# Mutating a nanobody against a Psychrosphaera DUF3630 protein

The target is a DUF3630 family protein from Psychrosphaera: MLIKRKTKLVAKFTYSLEKADETNITHISISPEPDWDDFSEFAAQFIGDIGAEVRADDYGMDRHQVDYELNGERYLLHYEHYSQSVWTEPQ

The starting binder is a nanobody of 117 residues: EVQLVESGGGLVQPGGSLTLSCAASGFTHPIPFMAWYRQAPGKKRELVAFITIGGSAYYMDSVKGRFTISRDNAKNSVYLQMNSLRAEDTAVYYCAAEPLSGPDDSWGQGTLVTVSS

Backbone model:
């Protein structure tokens, strides 16, 4: 059994979730908006909030993807720099 | 079958307090997000607060400091403690269980909160 390593820090971000109709995509509106340098902080907060486990963390030129597992299912958390968009979806 | 049942609504004077409760059943695994929404007559349903399975709570600005959301993961229950109630808090309050993705959110039937002298 993996012990979740989380310290309940003062949350840096607030966020809201909006599911797209008829899709499995969930858009995330975040305040303050994360930038390239601090999206990983949001990702850690979000994943800890939902009780998920990180499986991989992948950086591209203008994208950041976190591969995580929740309740035996795999998901991606996406950040796109130019649009500053954040969303999550099952794999 | 997933079911959510709200309770605790009623008539209260401005400045008063109410506690809303929501019992959830029929889920096969823990729900990452549980939330309270409200809808006043003629307005869109709006998110009031949500709480994560990790225990973090988030609130709309107009209720911060007055409302407290909590959950009991063992009972699959979520609560909304509402203090310092105002007339603008009058609405039907809905409990929601929100999976991360996939199936539609699960909703209760709602409980009416009326704040009036």
């Amino acid at each position: 059994m993996l012990i979740k390593r989380k310290t309940k820090l003062v949350a840096k971000f607030t966020y809201s979730l909006e599911k797209a109709d008829e899709t499995n995509i969930t858009h995330i509106s975040i305040s303050p908006e994360p930038d390239w340098d601090d999206f990983s902080e949001f990702a850690a907060q979000f994943i800890g909030d939902i009780g998920a486990e990180v499986r991989a963390d992948d950086y591209g030129m203008d994208r950041h993807q976190v591969d995580y597992e929740l309740n035996g299912e795999r998901y991606l958390l996406h950040y796109e720099h130019y649009s500053q968009s954040v969303w999550t979806e099952p794999q | 079958e997933v079911q959510l049942v709200e309770s605790g609504g009623g008539l209260v004077q401005p400045g008063g307090s109410l506690t809303l409760s929501c019992a959830a059943s029929g889920f096969t695994h823990p729900i990452p997000f549980m939330a309270w929404y409200r809808q006043a007559p003629g307005k869109k349903r709006e998110l009031v607060a949500f709480i994560t399975i990790g225990g973090s709570a988030y609130y709309m600005d107009s209720v911060k400091g007055r409302f407290t959301i909590s959950r009991d993961n063992a009972k699959n229950s979520v609560y909304l403690q509402m203090n310092s109630l105002r007339a603008e808090d009058t609405a039907v309050y809905y409990c929601a269980a929100e999976p991360l993705s996939g199936p539609d959110d699960s909703w209760g039937q709602g409980t009416l909160v009326t704040v009036s002298s």

Residues are numbered sequentially along each chain, not by an antibody scheme. All structures and binding effects here are computed, not measured.

The site spans strands and a helix of the target. From the binder's CDR3, L100 sits among target F46, I50, Y68, L70, Y75 and T88, while D105 forms a salt bridge with target K19. In CDR2, T52, G54, S56 and Y58 all hydrogen-bond to target D49 on the helix. In CDR1, P32 and F33 rest against target I50, and F33 joins binder F50 against target Y15.

Each mutant is built on and compared with the reference, the best design so far. All mutations are in the binder.

1. The S101T mutant looks like a better binder than the starting design in the prediction. In CDR3, serine only grazes the target, whereas threonine packs against target N24, Y75 and P90, probably helped by its extra methyl group. This mutant becomes the reference.

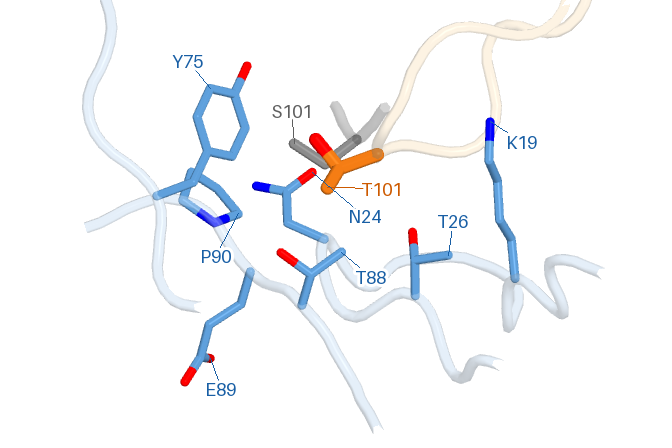
S101T near target N24, Y75 and P90, with the old side chain gray, the new one orange and target residues blue. Dashes in these pictures mark polar contacts in a single prediction; the description keeps to bonds found in a majority of the models.

2. Y58D is predicted to give a worse binder. Tyrosine lies against target T14, Y15 and D49 and hydrogen-bonds to Q45 and D49. With aspartate, the pose shifts, the residue only brushes target K6, and binder F50 leaves target Y15. Both the lost ring and repulsion from D49 may contribute.

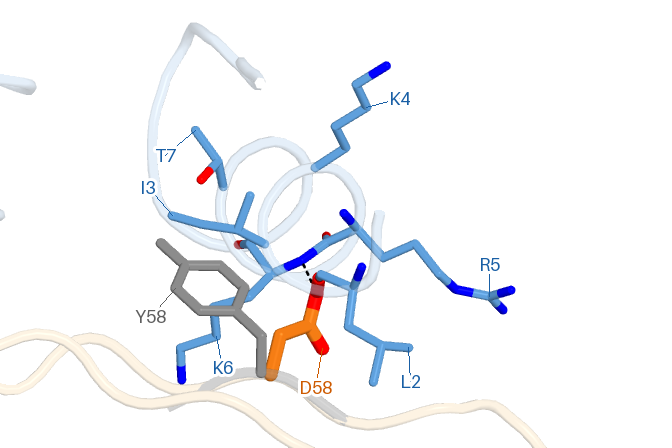
Y58D near target K4, R5 and K6, with the old binder laid onto the new pose.

3. The L100Y mutant performs far worse than the reference in the model. Leucine occupies the largely hydrophobic pocket around target F46, Y68 and L70, with its backbone hydrogen-bonded to target T26. The mutant has no reliable pose, suggesting that a large, rigid ring fits poorly.

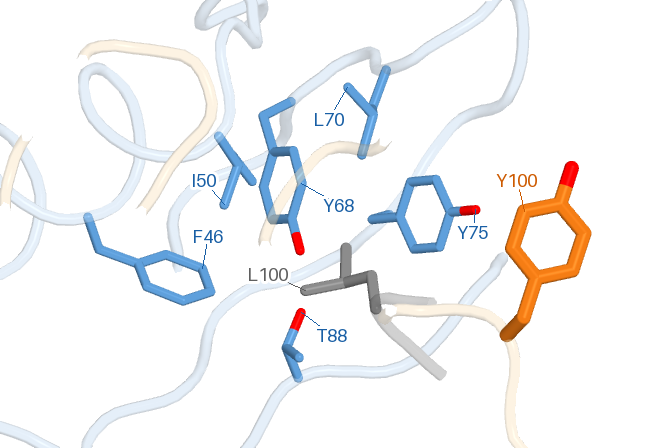
L100Y laid onto the reference pose, among target F46, Y68, L70 and Y75.

4. G54S with Y58W seems to diminish predicted affinity. S54 keeps the backbone hydrogen bond to target D49 and adds further bonding and packing there. W58, however, holds none of tyrosine's contacts steadily, and binder F50 loses target Y15. Tryptophan is the likelier culprit, though the pair does not isolate it.

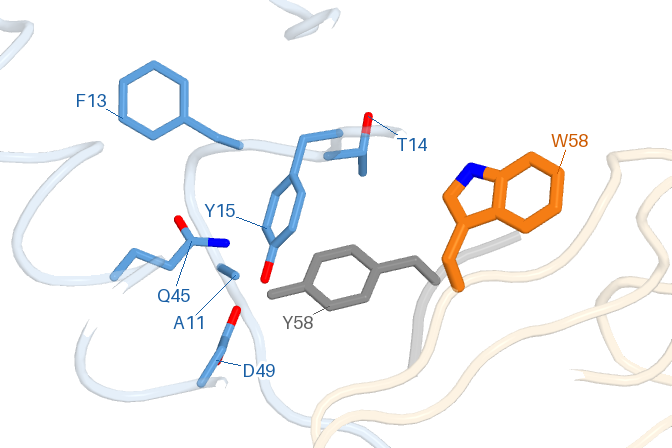
Y58W beside target T14, Y15, Q45 and D49.

5. For P32I, the computed effect on binding is strongly unfavorable. Proline rests on target I50, while the isoleucine mutant cannot be placed with confidence. Since both are nonpolar, proline may matter for the shape it gives CDR1.

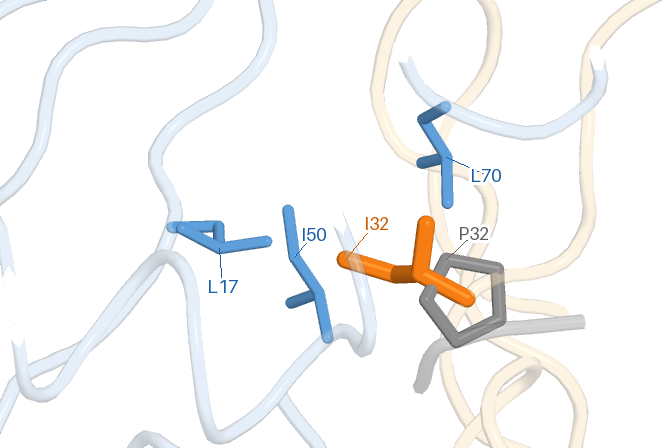
P32I near target L17, I50 and L70.

6. The G102I mutant is modelled as a worse binder than the reference. The glycine backbone hydrogen-bonds to target K19, and no dependable pose emerges with isoleucine. A branched side chain may hinder a CDR3 conformation that glycine adopts easily.

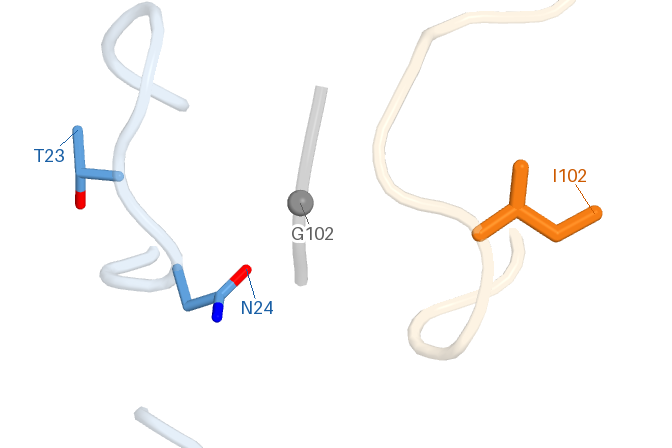
G102I laid onto the reference pose, near target T23 and N24.

7. Y58N is expected to give a weaker binder. Asparagine hydrogen-bonds to the backbone of target Y15 but gives up tyrosine's packing and its bonds to target Q45 and D49. Binder P32 also loses target I50. The new bond apparently does not repay these losses.

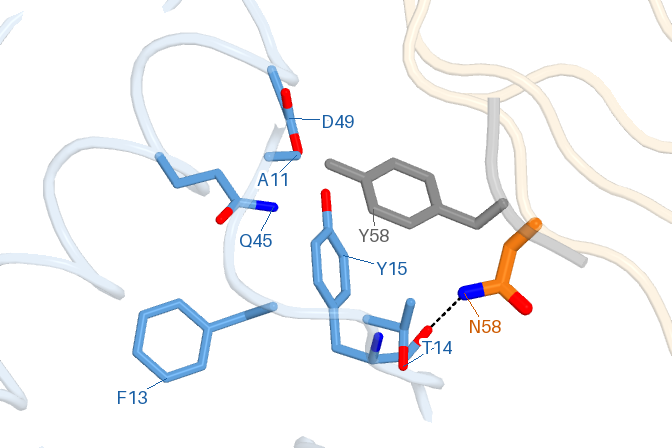
Y58N beside target T14, Y15, Q45 and D49.

8. The P32L mutant is predicted to perform far worse than the reference. Proline's contact with target I50 gives way to an uncertain pose, as with isoleucine. This supports the inference that a larger hydrophobic side chain cannot replace the compact ring.

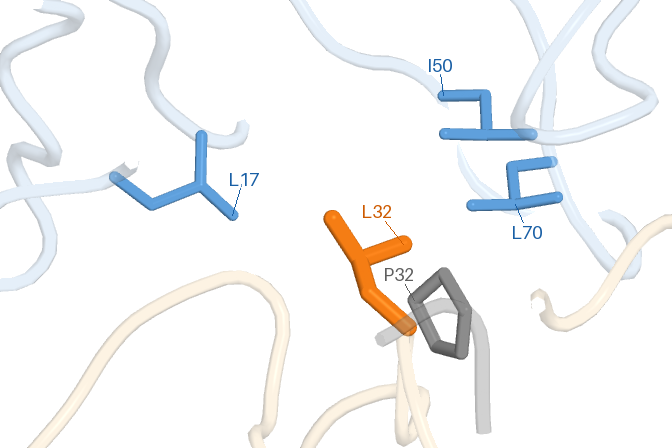
P32L near target L17, I50 and L70.

9. I53L seems to leave predicted affinity intact. Leucine keeps isoleucine's contact with target I50 and adds a backbone hydrogen bond to D49, while binder T101 loses target Y75 and P90. Gains and losses may cancel, and the reference keeps I53.

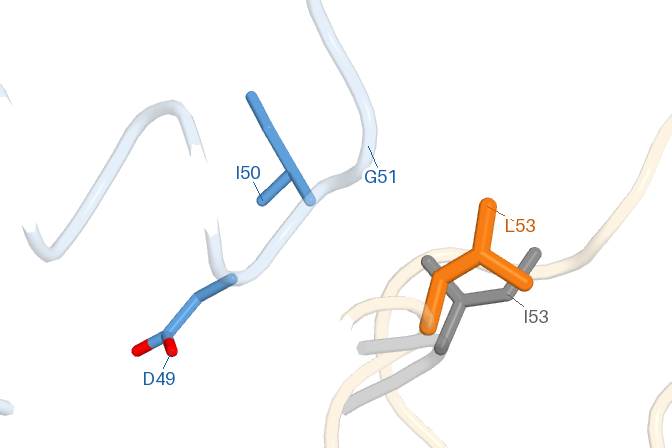
I53L beside target D49, I50 and G51.

10. For P99W, the computed effect is neutral. Either residue bonds to target K19 through its backbone, and the large ring finds no packing. Binder P103 gains a backbone bond to K19, but L100 loses target I50 and T101 loses target Y75 and P90. The mutation is not kept.

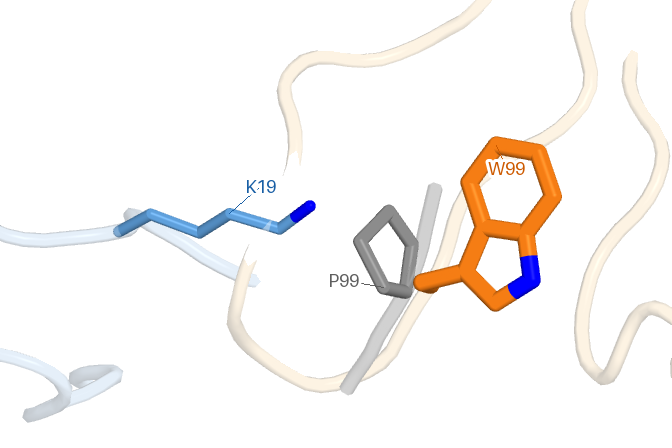
P99W beside target K19.

11. The L100A mutant looks like a far worse binder in the prediction. It has no credible pose, probably because alanine is too short to fill the space that leucine occupies between target F46, Y68, L70 and Y75.

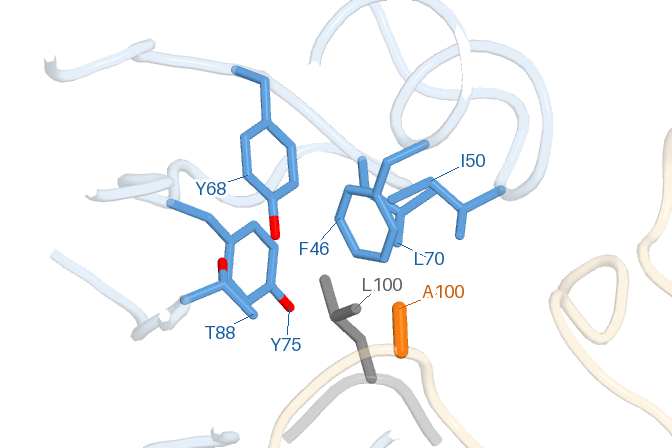
L100A among target F46, Y68, L70 and Y75.

12. Y58M with L100M is predicted to give a far worse binder. Flexible methionines replace both the ring against target Y15 and the branched leucine in the pocket, and the pose becomes uncertain. The cost of each cannot be separated.

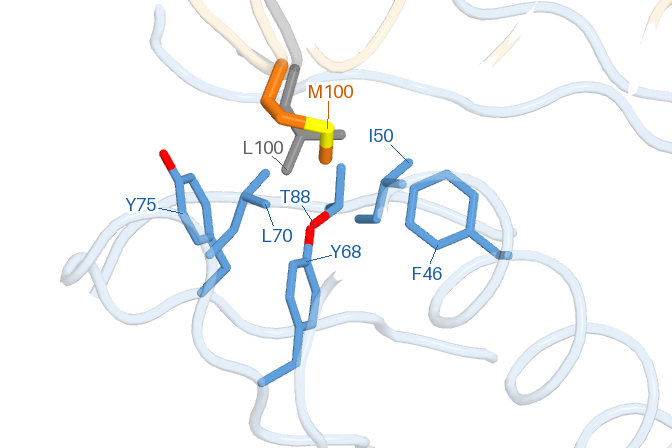
L100M among target F46, I50, Y68 and L70.

13. The mutant carrying S56R and Y58N performs worse than the reference in the model. Arginine replaces serine's hydrogen bond to target D49 with a salt bridge and lies against A11 and D49. N58 again trades tyrosine's contacts for a bond to the target Y15 backbone. Whatever arginine adds, it does not appear to rescue Y58N.

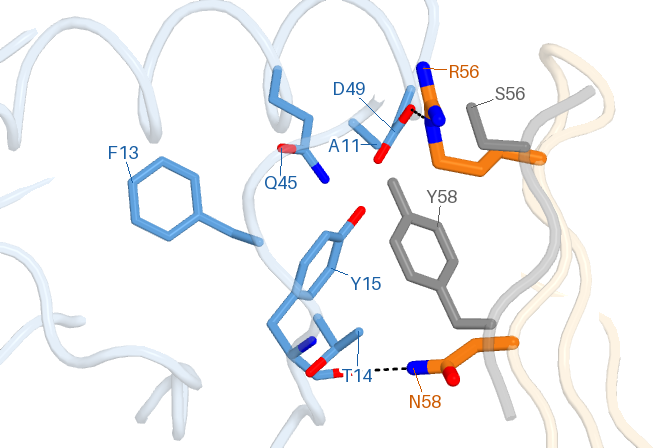
S56R and Y58N near target A11, Y15 and D49.

14. Y58M with P99W seems to lower predicted affinity. No trustworthy pose shows what replaces the contacts with target Y15, D49 and K19. Because P99W alone is neutral, suspicion falls on the loss of tyrosine.

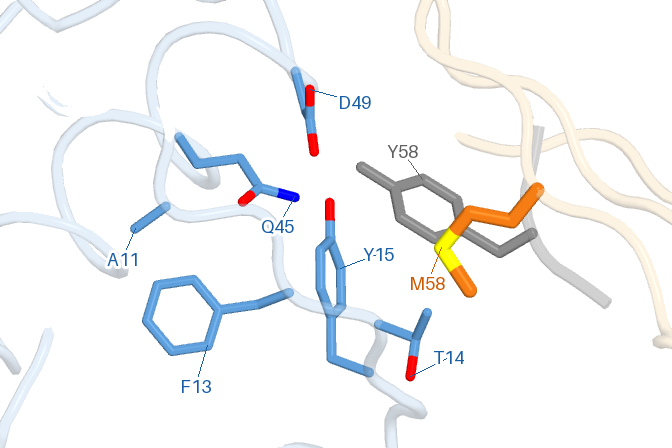
Y58M beside target T14, Y15, Q45 and D49.

15. For S56F, the computed effect on binding is strongly favorable. Phenylalanine gives up serine's hydrogen bond to target D49 and packs against T14, Y15 and D49. Binder P30 gains a backbone bond to target N71, P32 moves from target I50 to L70, and F50 reaches target S16. Binder Y58 loses its bonds to target Q45 and D49, so burying this surface is plausibly worth more than those polar contacts. This mutant becomes the reference.

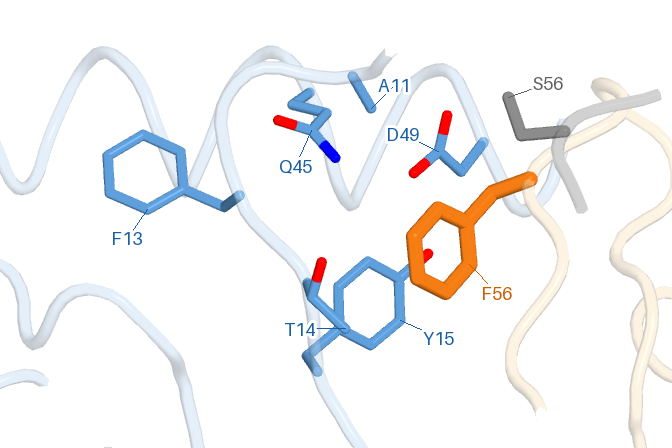
S56F beside target T14, Y15 and D49.

16. The G54R mutant is modelled as a far worse binder than the reference. Arginine keeps the backbone bond to target D49, packs against G48 and D49, and bonds to the G48 backbone. Binder I53 also gains a backbone bond to D49. These added contacts do not explain the decline.

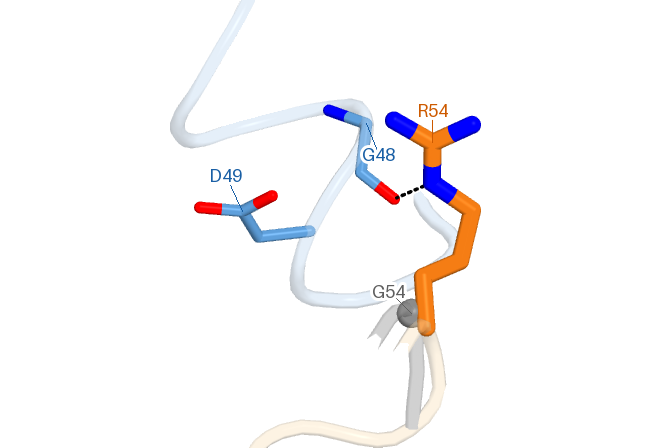
G54R beside target G48 and D49.

17. Y58N with P99G is predicted to give a better binder. In the reference, Y58 now only packs against target T14, Y15 and S16, and N58 exchanges that for a bond to the Y15 backbone. G99 keeps the backbone bond to target K19, while binder F50 loses target S16 and T101 loses target Y75 and T88. F56 may have made tyrosine dispensable by covering T14 and Y15, but glycine could also help, so neither mutation earns sole credit. Both are kept.

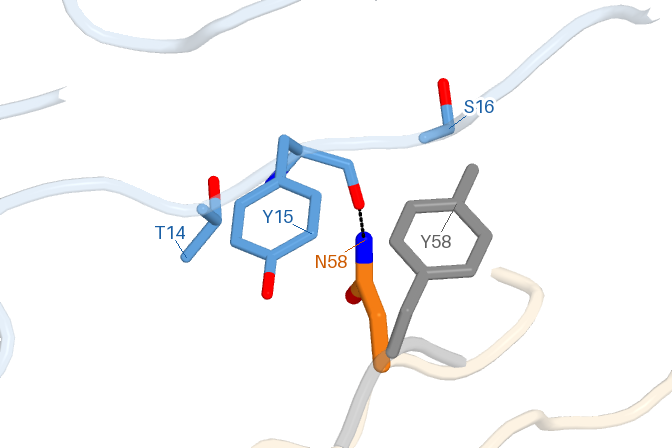
Y58N beside target T14, Y15 and S16.

The best design carries S56F, Y58N, P99G and S101T, has a confidently modelled interface, and is predicted to bind far better than the start: EVQLVESGGGLVQPGGSLTLSCAASGFTHPIPFMAWYRQAPGKKRELVAFITIGGFANYMDSVKGRFTISRDNAKNSVYLQMNSLRAEDTAVYYCAAEGLTGPDDSWGQGTLVTVSS

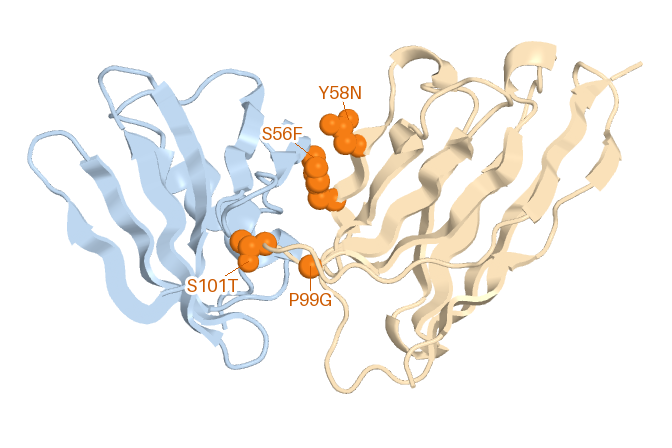
The final complex, with the target pale blue, the binder pale orange and the side chains that differ from the start as orange spheres.

Against this target, the predictions favor leucine at binder position 100, in the pocket lined by target Y68, L70, Y75 and T88, with threonine beside it at 101. They also favor an aromatic ring at 56 against target T14, Y15 and D49. Position 58 depends on context: tyrosine is the best residue tried alongside S56, whereas asparagine works together with F56 and G99. Around these positions, the binder retains hydrogen bonds from CDR2 to target D49, and backbone bonds and a salt bridge from CDR3 to target K19.

Binder position 53 tolerates leucine, and 99, which contacts the target through its backbone, accepts very different residues. The predictions disfavor alanine or tyrosine at 100, larger aliphatic residues in place of P32, and bulky replacements for G54 or G102, even where the model shows additional contacts.